Target sequence: MGTDCSQHVPLSDLTERVLADVDTIPSGAVTTYGDIARRVGCGARHVGSIMRRYGALTAWWRVVRADGTLAVADRAIEHWDRENIAHNGKRVDLSQCYYQP

Starting nanobody (VHH) sequence: QLQLQESGPGLVKPSETLSLTCTVSGGLSRTEKFYWSWIRQPPGKGLEWIGHIDYSGKTKYNPSLENRVTISVDTSKNQFSLKLSSVTAADTAVYYCARSFATIFGELVIFYRGQGTLVTVSS

Structure prediction before any mutation:
């Protein structure tokens, strides 16, 4: 079992804000990395890095690229189906489910 | 903030059962996504994973120890515990409790670890 030994790092304030922002997205809605970045005040690549490492702690399937794609789309399909998020197996249809708070 | 505190006897006689409790306090959001783990470090050696328990009570143990290990949780007290039976001098180690999670890619990350408590197995 591969174990990451960086276990003593508390979540940064930014990481907590990103995860909390994702927690506000209702079932059936999606947002983009860029929109989270604008809401929390950081760069979209930084949001992507946070989601890669800590996204499992929140509703990561509700966060996609601007074109609707997600690196782990195969793992998201069941969640998308459960929440009635329109998709083609690779890409969500943002026109139908875009979160605009 | 999240705190993990190990407690239990520091001295255990050979053939008896080592019993430790980890008390979890603070920052307990998202608890269903975490594994609660026991790890030990014998003197002069590396860290050894003992096992973990998840939110649903499902356990997984190090195969080398699994016939002697029980991990359990008491949610009413925010505690999880370790019992290691039939101890010998080889079980002398600093014991740590920890909180871990799996990334969306399946990597296990140890997120927080307690200070550790030394348990000596001796007559």
């Amino acid at each position: 079992m591969g174990t990451d030994c960086s276990q003593h790092v508390p979540l940064s304030d930014l990481t907590e804000r990103v995860l909390a922002d994702v927690d506000t997205i209702p079932s059936g809605a999606v947002t983009t990395y860029g929109d989270i970045a604008r809401r929390v005040g950081c760069g979209a690549r930084h949001v992507g890095s946070i989601m890669r490492r800590y996204g499992a702690l929140t509703a990561w399937w509700r966060v996609v690229r601007a074109d609707g794609t997600l690196a782990v789309a195969d793992r998201a399909i069941e969640h998308w189906d459960r929440e009635n998020i329109a998709h083609n197996g690779k890409r969500v249809d943002l026109s139908q489910c875009y979160y605009q708070p | 903030q999240l705190q993990l505190q190990e407690s239990g006897p520091g001295l255990v006689k050979p053939s008896e059962t080592l019993s430790l409790t980890c008390t979890v306090s603070g920052g307990l959001s998202r608890t269903e996504k975490f594994y609660w783990s026991w790890i030990r470090q014998p003197p002069g050696k590396g860290l050894e994973w003992i096992g973990h328990i998840d939110y649903s009570g499902k356990t997984k143990y190090n195969p080398s120890l699994e016939n002697r290990v029980t991990i359990s949780v008491d949610t009413s007290k925010n505690q999880f515990s370790l019992k290691l039976s039939s101890v010998t001098a080889a079980d002398t180690a600093v014991y740590y409790c920890a909180r871990s999670f799996a990334t969306i890619f399946g990597e296990l990350v140890i997120f927080y670890r307690g200070q550790g408590t030394l348990v000596t197995v001796s007559s």

The target was a Corynebacterium protein containing a methylated-DNA-[protein]-cysteine S-methyltransferase DNA binding domain. Numbering is sequential along each chain, not by an antibody scheme. All structures and effects were computed, not measured.

The site was largely helical. In the binder's CDR1, Arg30, Lys33 and Phe34 gathered around target Leu57, and Arg30 formed a salt bridge with target Asp23. In CDR3, Phe101 lay against target Tyr54 and Leu57, Ile104 met target Ala56, Trp60 and Val72, and later residues followed the target's N-terminal stretch.

## Design 1: Ile104Val/Phe111His

Binding was evaluated for Ile104Val/Phe111His, which was predicted to neither help nor hurt appreciably. Val104 kept isoleucine's contacts with target Ala56, Trp60, Val72 and Arg75. His111 gave up phenylalanine's packing against target Leu11 and Tyr54, suggesting that this packing contributed little. The starting design remained the running best.

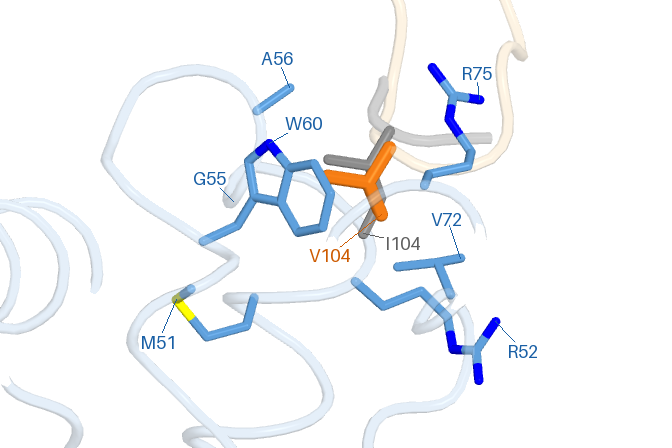
Ile104Val, with the old side chain gray, the new one orange, and target residues including Ala56, Trp60 and Val72 blue. Only one of the repeated predictions is pictured each time, with dashes for its possible hydrogen bonds; only those that persist from model to model count as bonds in the text.

## Design 2: Thr103Asn/Phe111Asp

Under Thr103Asn/Phe111Asp, the predicted interface became stronger. Binder position 103 only grazed the target before and after. Asp111 left target Leu11 but stayed against Tyr54, whose hydroxyl may suit a carboxylate. The binder also shifted: Ser29 gained a hydrogen bond to target Glu16, and Phe105 exchanged target Arg52 for Arg75. Neither edit could be credited alone, and both were carried forward.

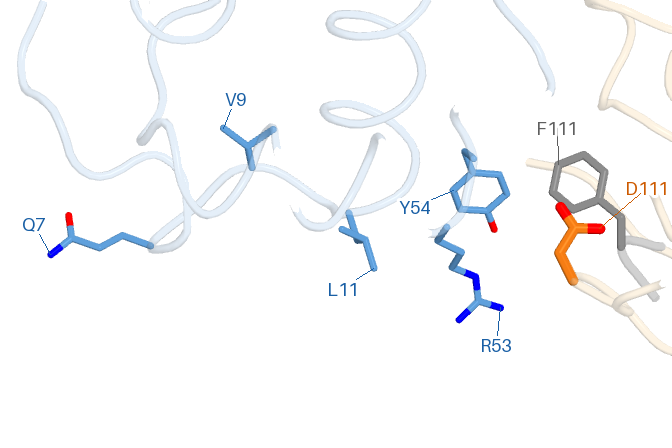
Phe111Asp beside target Leu11, Arg53 and Tyr54.

## Design 3: Lys33Tyr/Phe105Tyr

As a result of Lys33Tyr/Phe105Tyr, predicted affinity increased. Tyr33 rested on target Leu57 as lysine had, while Tyr105 kept target Val72 and lost Arg75. An aromatic ring may cover leucine better than a flexible, charged chain does, though the contacts showed no clear gain. This design became the running best.

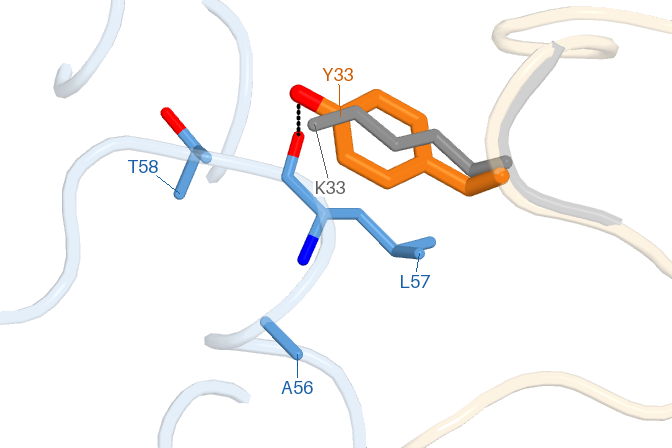
Lys33Tyr near target Ala56, Leu57 and Thr58, with the old binder laid onto the new pose.

## Design 4: Ser29Ala/Tyr33Ile

With Ser29Ala/Tyr33Ile present, the binder's modelled hold loosened greatly. Ala29 lost serine's light touch on target Leu11 and Glu16, and Ile33 only skimmed target Ala56 and Leu57. The binder moved and made other contacts, but Arg30 lost target Leu19 and its Asp23 salt bridge, and Ile104 left target Val72. Those losses probably outweighed the gains. Design 3 remained the running best.

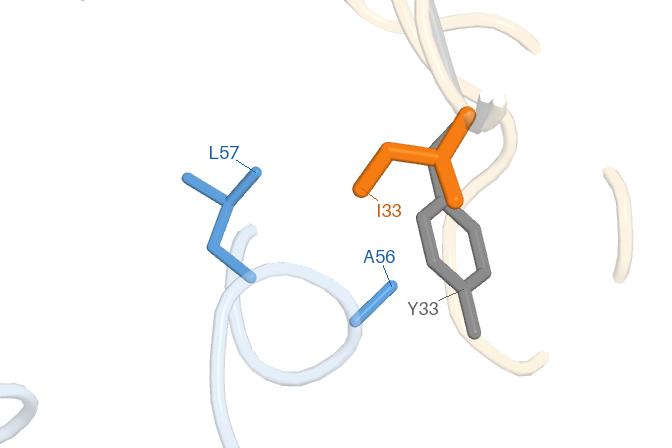
Tyr33Ile near target Ala56 and Leu57, with the old binder laid onto the new pose.

## Design 5: Arg30Ile/Phe101Leu

The thing to know about Arg30Ile/Phe101Leu was that it greatly weakened the predicted interaction. Arg30 had lain along target Leu19 and Leu57, paired with Asp23 and hydrogen-bonded to the Leu57 backbone. Isoleucine could supply neither polar link, and Leu101 lacked the ring that had spanned target Tyr54 and Leu57. The variant could not be placed reliably, so its contacts were unknown. Neither edit was kept.

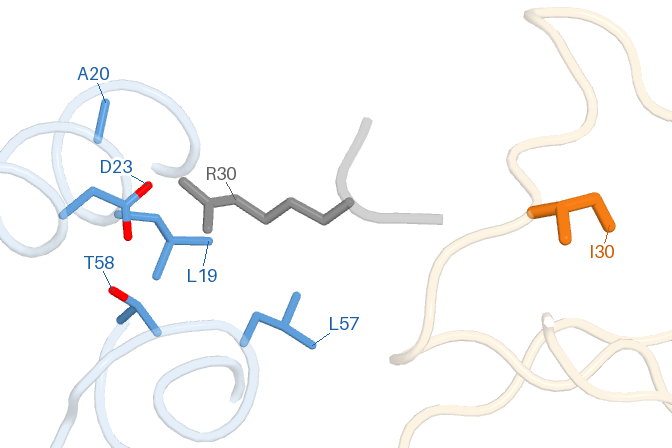
Arg30Ile laid onto the earlier pose, near target Leu19, Asp23 and Leu57.

## Design 6: Phe34Leu/Arg99Ile

Binding was evaluated for Phe34Leu/Arg99Ile, which was predicted to hurt it badly. Leu34 lost phenylalanine's contact with target Leu57, perhaps for lack of reach, and Ile99 lost arginine's faint contact with target Leu11. The binder shifted, bringing Ile104 against target Arg52. Both edits were dropped.

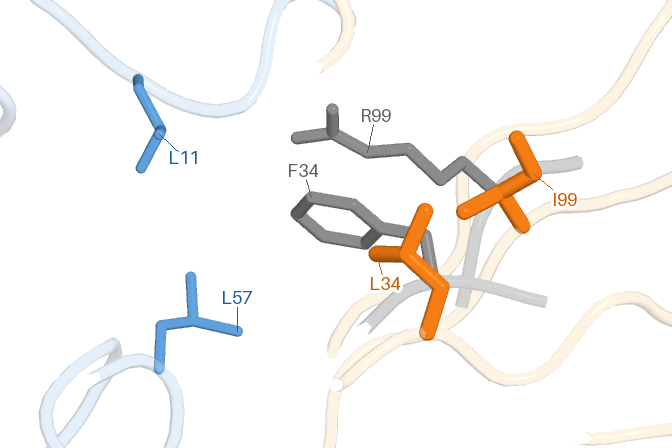
Phe34Leu and Arg99Ile with target Leu11 and Leu57.

## Design 7: Tyr33Trp/Arg99Lys

Under Tyr33Trp/Arg99Lys, the computed interface became much weaker. Trp33 kept target Leu57 and added Ala56, while Lys99 lost only a marginal contact with target Leu11. These contacts did not explain so large a decline. The indole may have been too bulky, or Arg99 may have supported the shape of CDR3. The running best was unchanged.

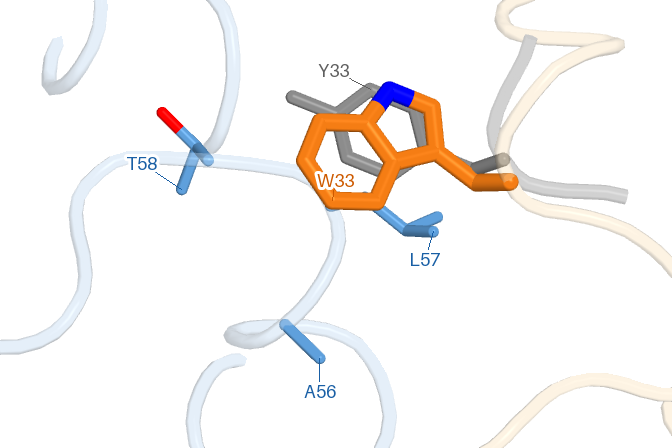
Tyr33Trp beside target Ala56, Leu57 and Thr58.

## Design 8: Ile110Leu/Asp111Ala

As a result of Ile110Leu/Asp111Ala, predicted affinity fell sharply. In the running best, Asp111 both leaned on target Tyr54 and hydrogen-bonded to it; the small, nonpolar alanine did neither. Leu110 lost glancing contacts with target His8 and Arg53, and a shift brought binder Tyr112 against that histidine. Losing target Tyr54 was a plausible cause, and the edits were discarded.

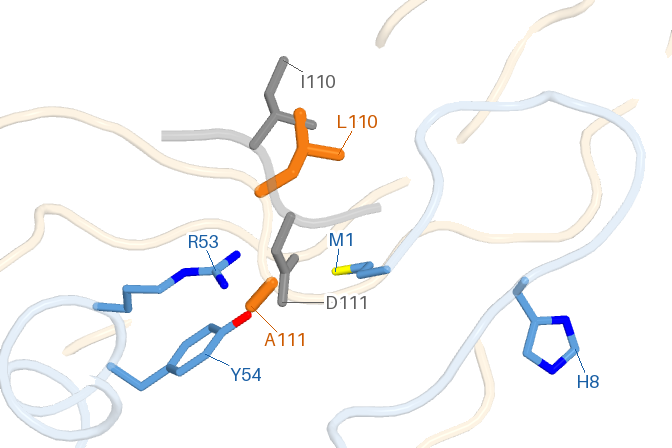
Asp111Ala and Ile110Leu with target His8, Arg53 and Tyr54.

## Design 9: Tyr105Gln/Gly106Trp

With Tyr105Gln/Gly106Trp present, the binder's predicted hold loosened. Gln105 lay against target Arg75 instead of Val72, and Trp106 found no lasting partner. Binder Ile104 also lost its backbone hydrogen bond to target Arg75, possibly because replacing a flexible glycine reshaped the loop. Neither edit went forward.

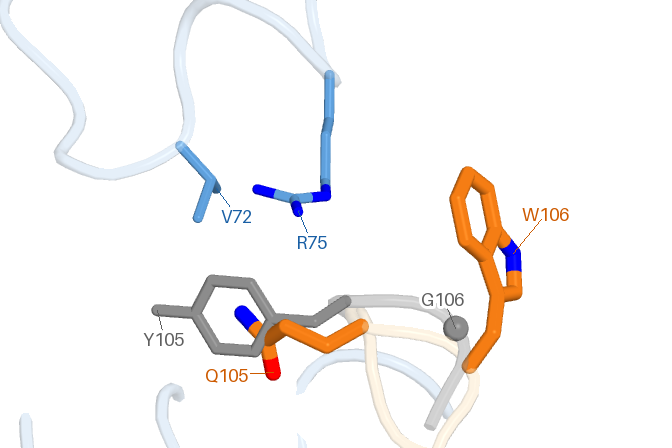
Tyr105Gln and Gly106Trp with target Val72 and Arg75.

## Design 10: Ile110Leu/Tyr112Thr

The point to note about Ile110Leu/Tyr112Thr was that it weakened the modelled interaction. Tyr112 had covered target Pro10 and hydrogen-bonded to the target's Leu11 backbone, both apparently beyond threonine's reach. Leu110 again had no stable contact, and the unedited Asp111 came away from target Tyr54. Design 3 still stood.

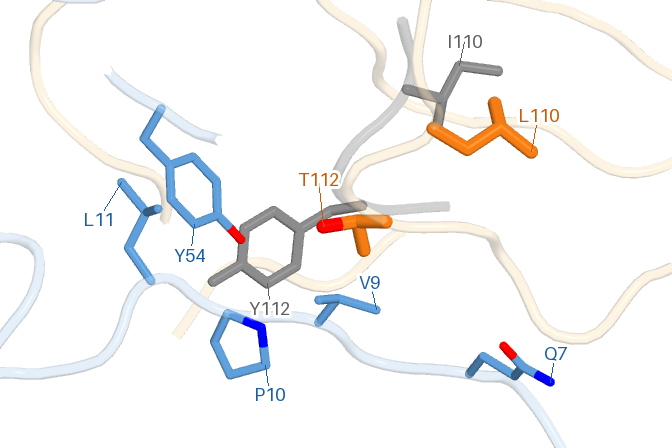
Tyr112Thr and Ile110Leu with target Pro10, Leu11 and Tyr54.

## Design 11: Tyr33His/Phe34Tyr

Binding was evaluated for Tyr33His/Phe34Tyr, which hurt it in the prediction. Both new rings stayed on target Leu57, and His33 added a hydrogen bond to the backbone of target Ala56. However, binder Asp111 lost its grip on target Tyr54. That loss, or more polar rings around a leucine, may have outweighed the new bond. The edits were not kept.

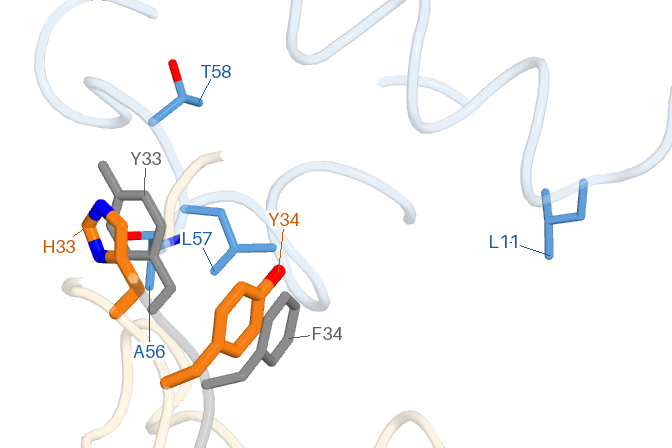
Tyr33His and Phe34Tyr with target Leu11, Ala56 and Leu57.

## Design 12: Arg30Ser/Tyr112Arg

Under Arg30Ser/Tyr112Arg, the predicted interface became far weaker. No dependable binding arrangement emerged. Ser30 lacked the length and charge that had linked arginine to target Asp23, and Arg112 removed the ring that had covered target Pro10. Two separate footholds were probably disturbed at once, and the design was set aside.

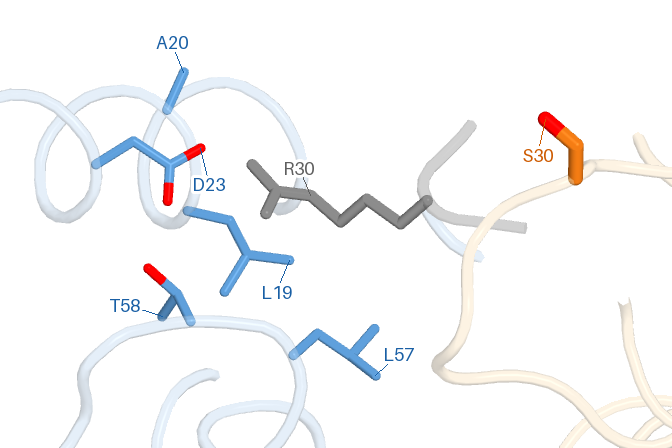
Arg30Ser laid onto the earlier pose, near target Leu19, Asp23 and Leu57.

## Design 13: Arg30Val/Asp111Thr

As a result of Arg30Val/Asp111Thr, computed affinity decreased steeply. The binder's placement became uncertain. Short, branched, neutral side chains had replaced the charged partners of target Asp23 and Tyr54, which presumably cost the salt bridge and may have disrupted the hydrogen bond to tyrosine. Neither edit was retained.

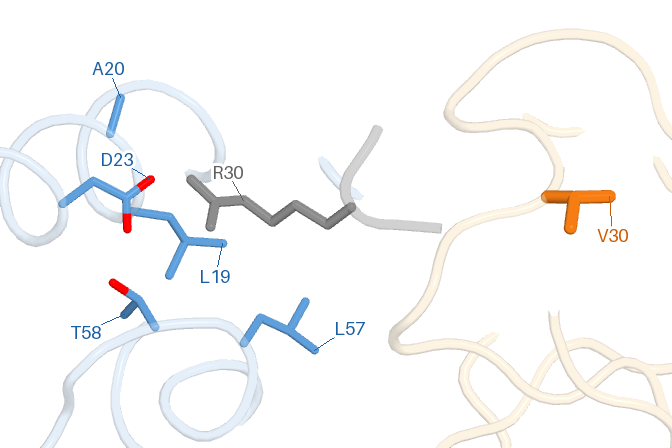
Arg30Val laid onto the earlier pose, near target Leu19, Asp23 and Leu57.

## Design 14: Phe34Leu/Ile104Val

With Phe34Leu/Ile104Val present, the binder's expected hold loosened markedly. Leu34 again failed to engage target Leu57. Val104 kept its packing but lost the backbone hydrogen bond to target Arg75, and Asp111 lost its bond to target Tyr54. Valine had been tolerated in design 1, so Phe34Leu was the likelier cause, although the backgrounds differed. Both were dropped.

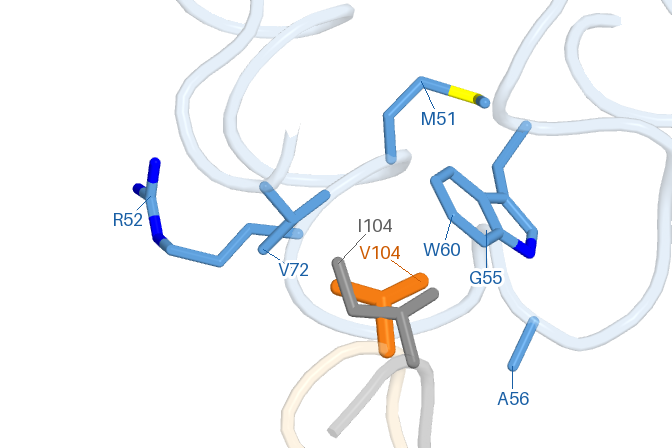
Ile104Val among target Gly55, Ala56, Trp60 and Val72.

## Design 15: Arg30Lys/Phe34Arg

The thing to know about Arg30Lys/Phe34Arg was that it severely weakened the computed interaction. The variant had no trustworthy pose. Lys30 kept the positive charge but not the forked guanidinium of arginine, which had engaged both target Asp23 and the Leu57 backbone. Arg34 put a charge where phenylalanine had covered target Leu57. Either could have been responsible, and neither was kept.

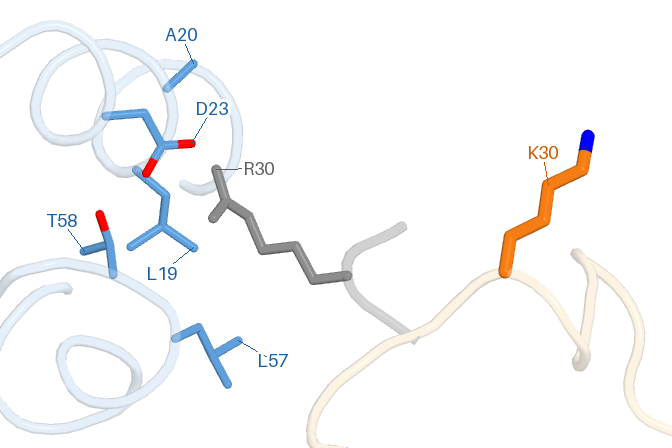
Arg30Lys laid onto the earlier pose, near target Leu19, Asp23 and Leu57.

## Design 16: Tyr105Gly/Asp111Leu

Binding was evaluated for Tyr105Gly/Asp111Leu, which was predicted to hurt it. Gly105 had no side chain to offer target Val72, and Leu111 exchanged target Tyr54 for the hydrophobic Leu11. As the binder shifted, Tyr33 reached target Thr58 and Arg113 made a backbone hydrogen bond with target Gln7, but Arg30 stopped packing against target Leu57. The gains apparently did not compensate, and design 3 stayed the running best.

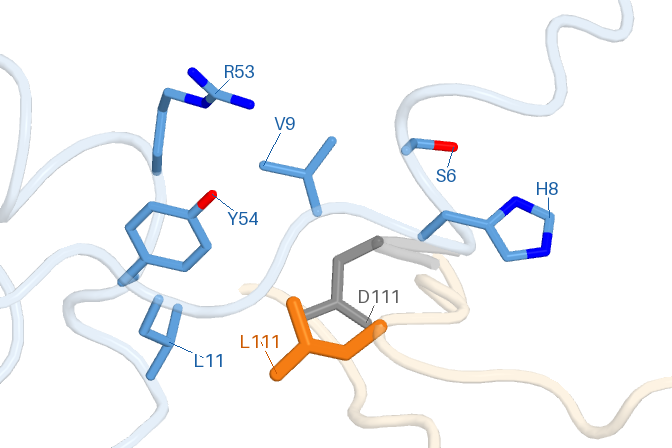
Asp111Leu beside target Leu11, Arg53 and Tyr54.

## Design 17: Arg30Tyr/Asp111Gln

Under Arg30Tyr/Asp111Gln, the modelled interface became much weaker. The complex was too uncertain for new contacts to be read. Tyr30 offered bulk but no positive charge for target Asp23, and the longer, neutral Gln111 may have fitted target Tyr54 poorly. The edits were discarded.

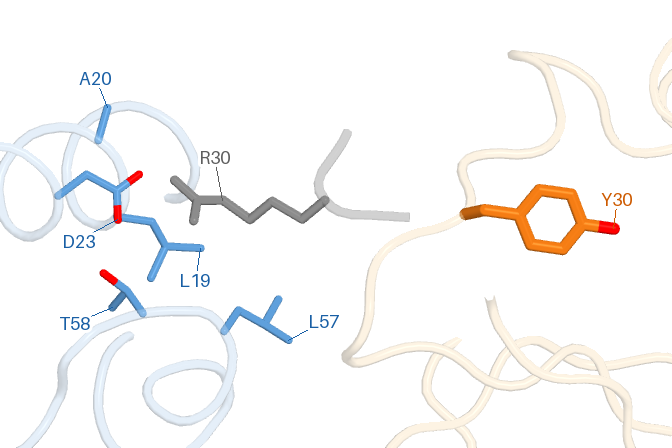
Arg30Tyr laid onto the earlier pose, near target Leu19, Asp23 and Leu57.

## Design 18: Tyr55His/Ala102His

As a result of Tyr55His/Ala102His, predicted affinity increased. Binder position 55, in CDR2, had no persistent target contact before or after, and His102 only brushed target Ala56, as alanine had. The contacts did not explain the gain, though an indirect effect on loop shape was possible. Both edits entered the running best.

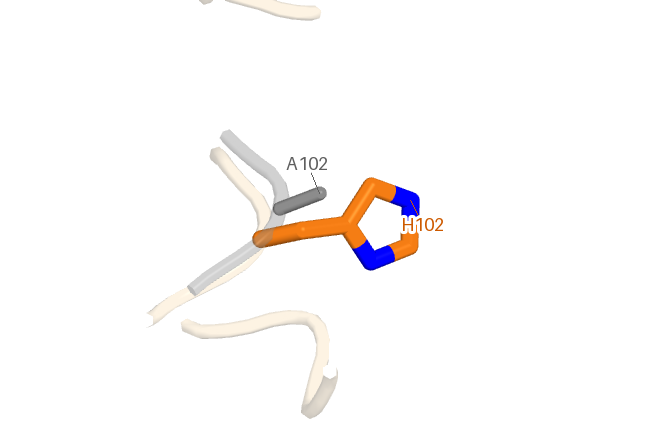
Ala102His, with no target residue close enough to be drawn.

## What the predictions favored

Design 18 was the best overall, with a confidently modelled interface and far better predicted binding than the start. It carried Lys33Tyr/Tyr55His/Ala102His/Thr103Asn/Phe105Tyr/Phe111Asp.

Final sequence: QLQLQESGPGLVKPSETLSLTCTVSGGLSRTEYFYWSWIRQPPGKGLEWIGHIDHSGKTKYNPSLENRVTISVDTSKNQFSLKLSSVTAADTAVYYCARSFHNIYGELVIDYRGQGTLVTVSS

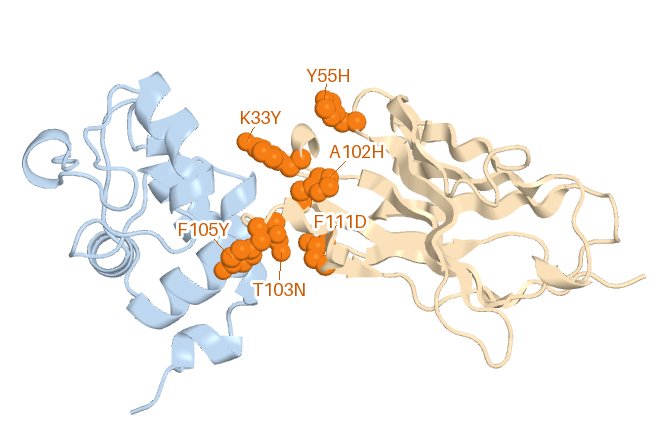
The final complex, with the target pale blue, the binder pale orange, and side chains that differ from the start as orange spheres.

The predictions favored enclosing target Leu57 with binder Arg30, Tyr33, Phe34 and Phe101. Arginine appeared to suit position 30 by combining nonpolar length with charge: in the final design it bridged to both Glu16 and Asp23 of the target. Binder Ser29 also hydrogen-bonded to target Glu16, and binder Gln1 to target Ser12.

In CDR3, they favored a branched hydrophobic residue at 104 against target Gly55, Ala56, Trp60 and Val72, with its backbone bonded to target Arg75. They also favored tyrosine at 105 against target Val72, and aspartate at 111 as a hydrogen-bond acceptor for target Tyr54.

Because edits came in pairs, individual preferences remained inferences. The predictions argued most clearly against replacing binder Arg30, since every design without it lacked a reliable pose. They also disfavored designs that removed the binder's rings at 33, 34, 101, 105 or 112, or replaced its Arg99 or Asp111, even where new contacts formed elsewhere.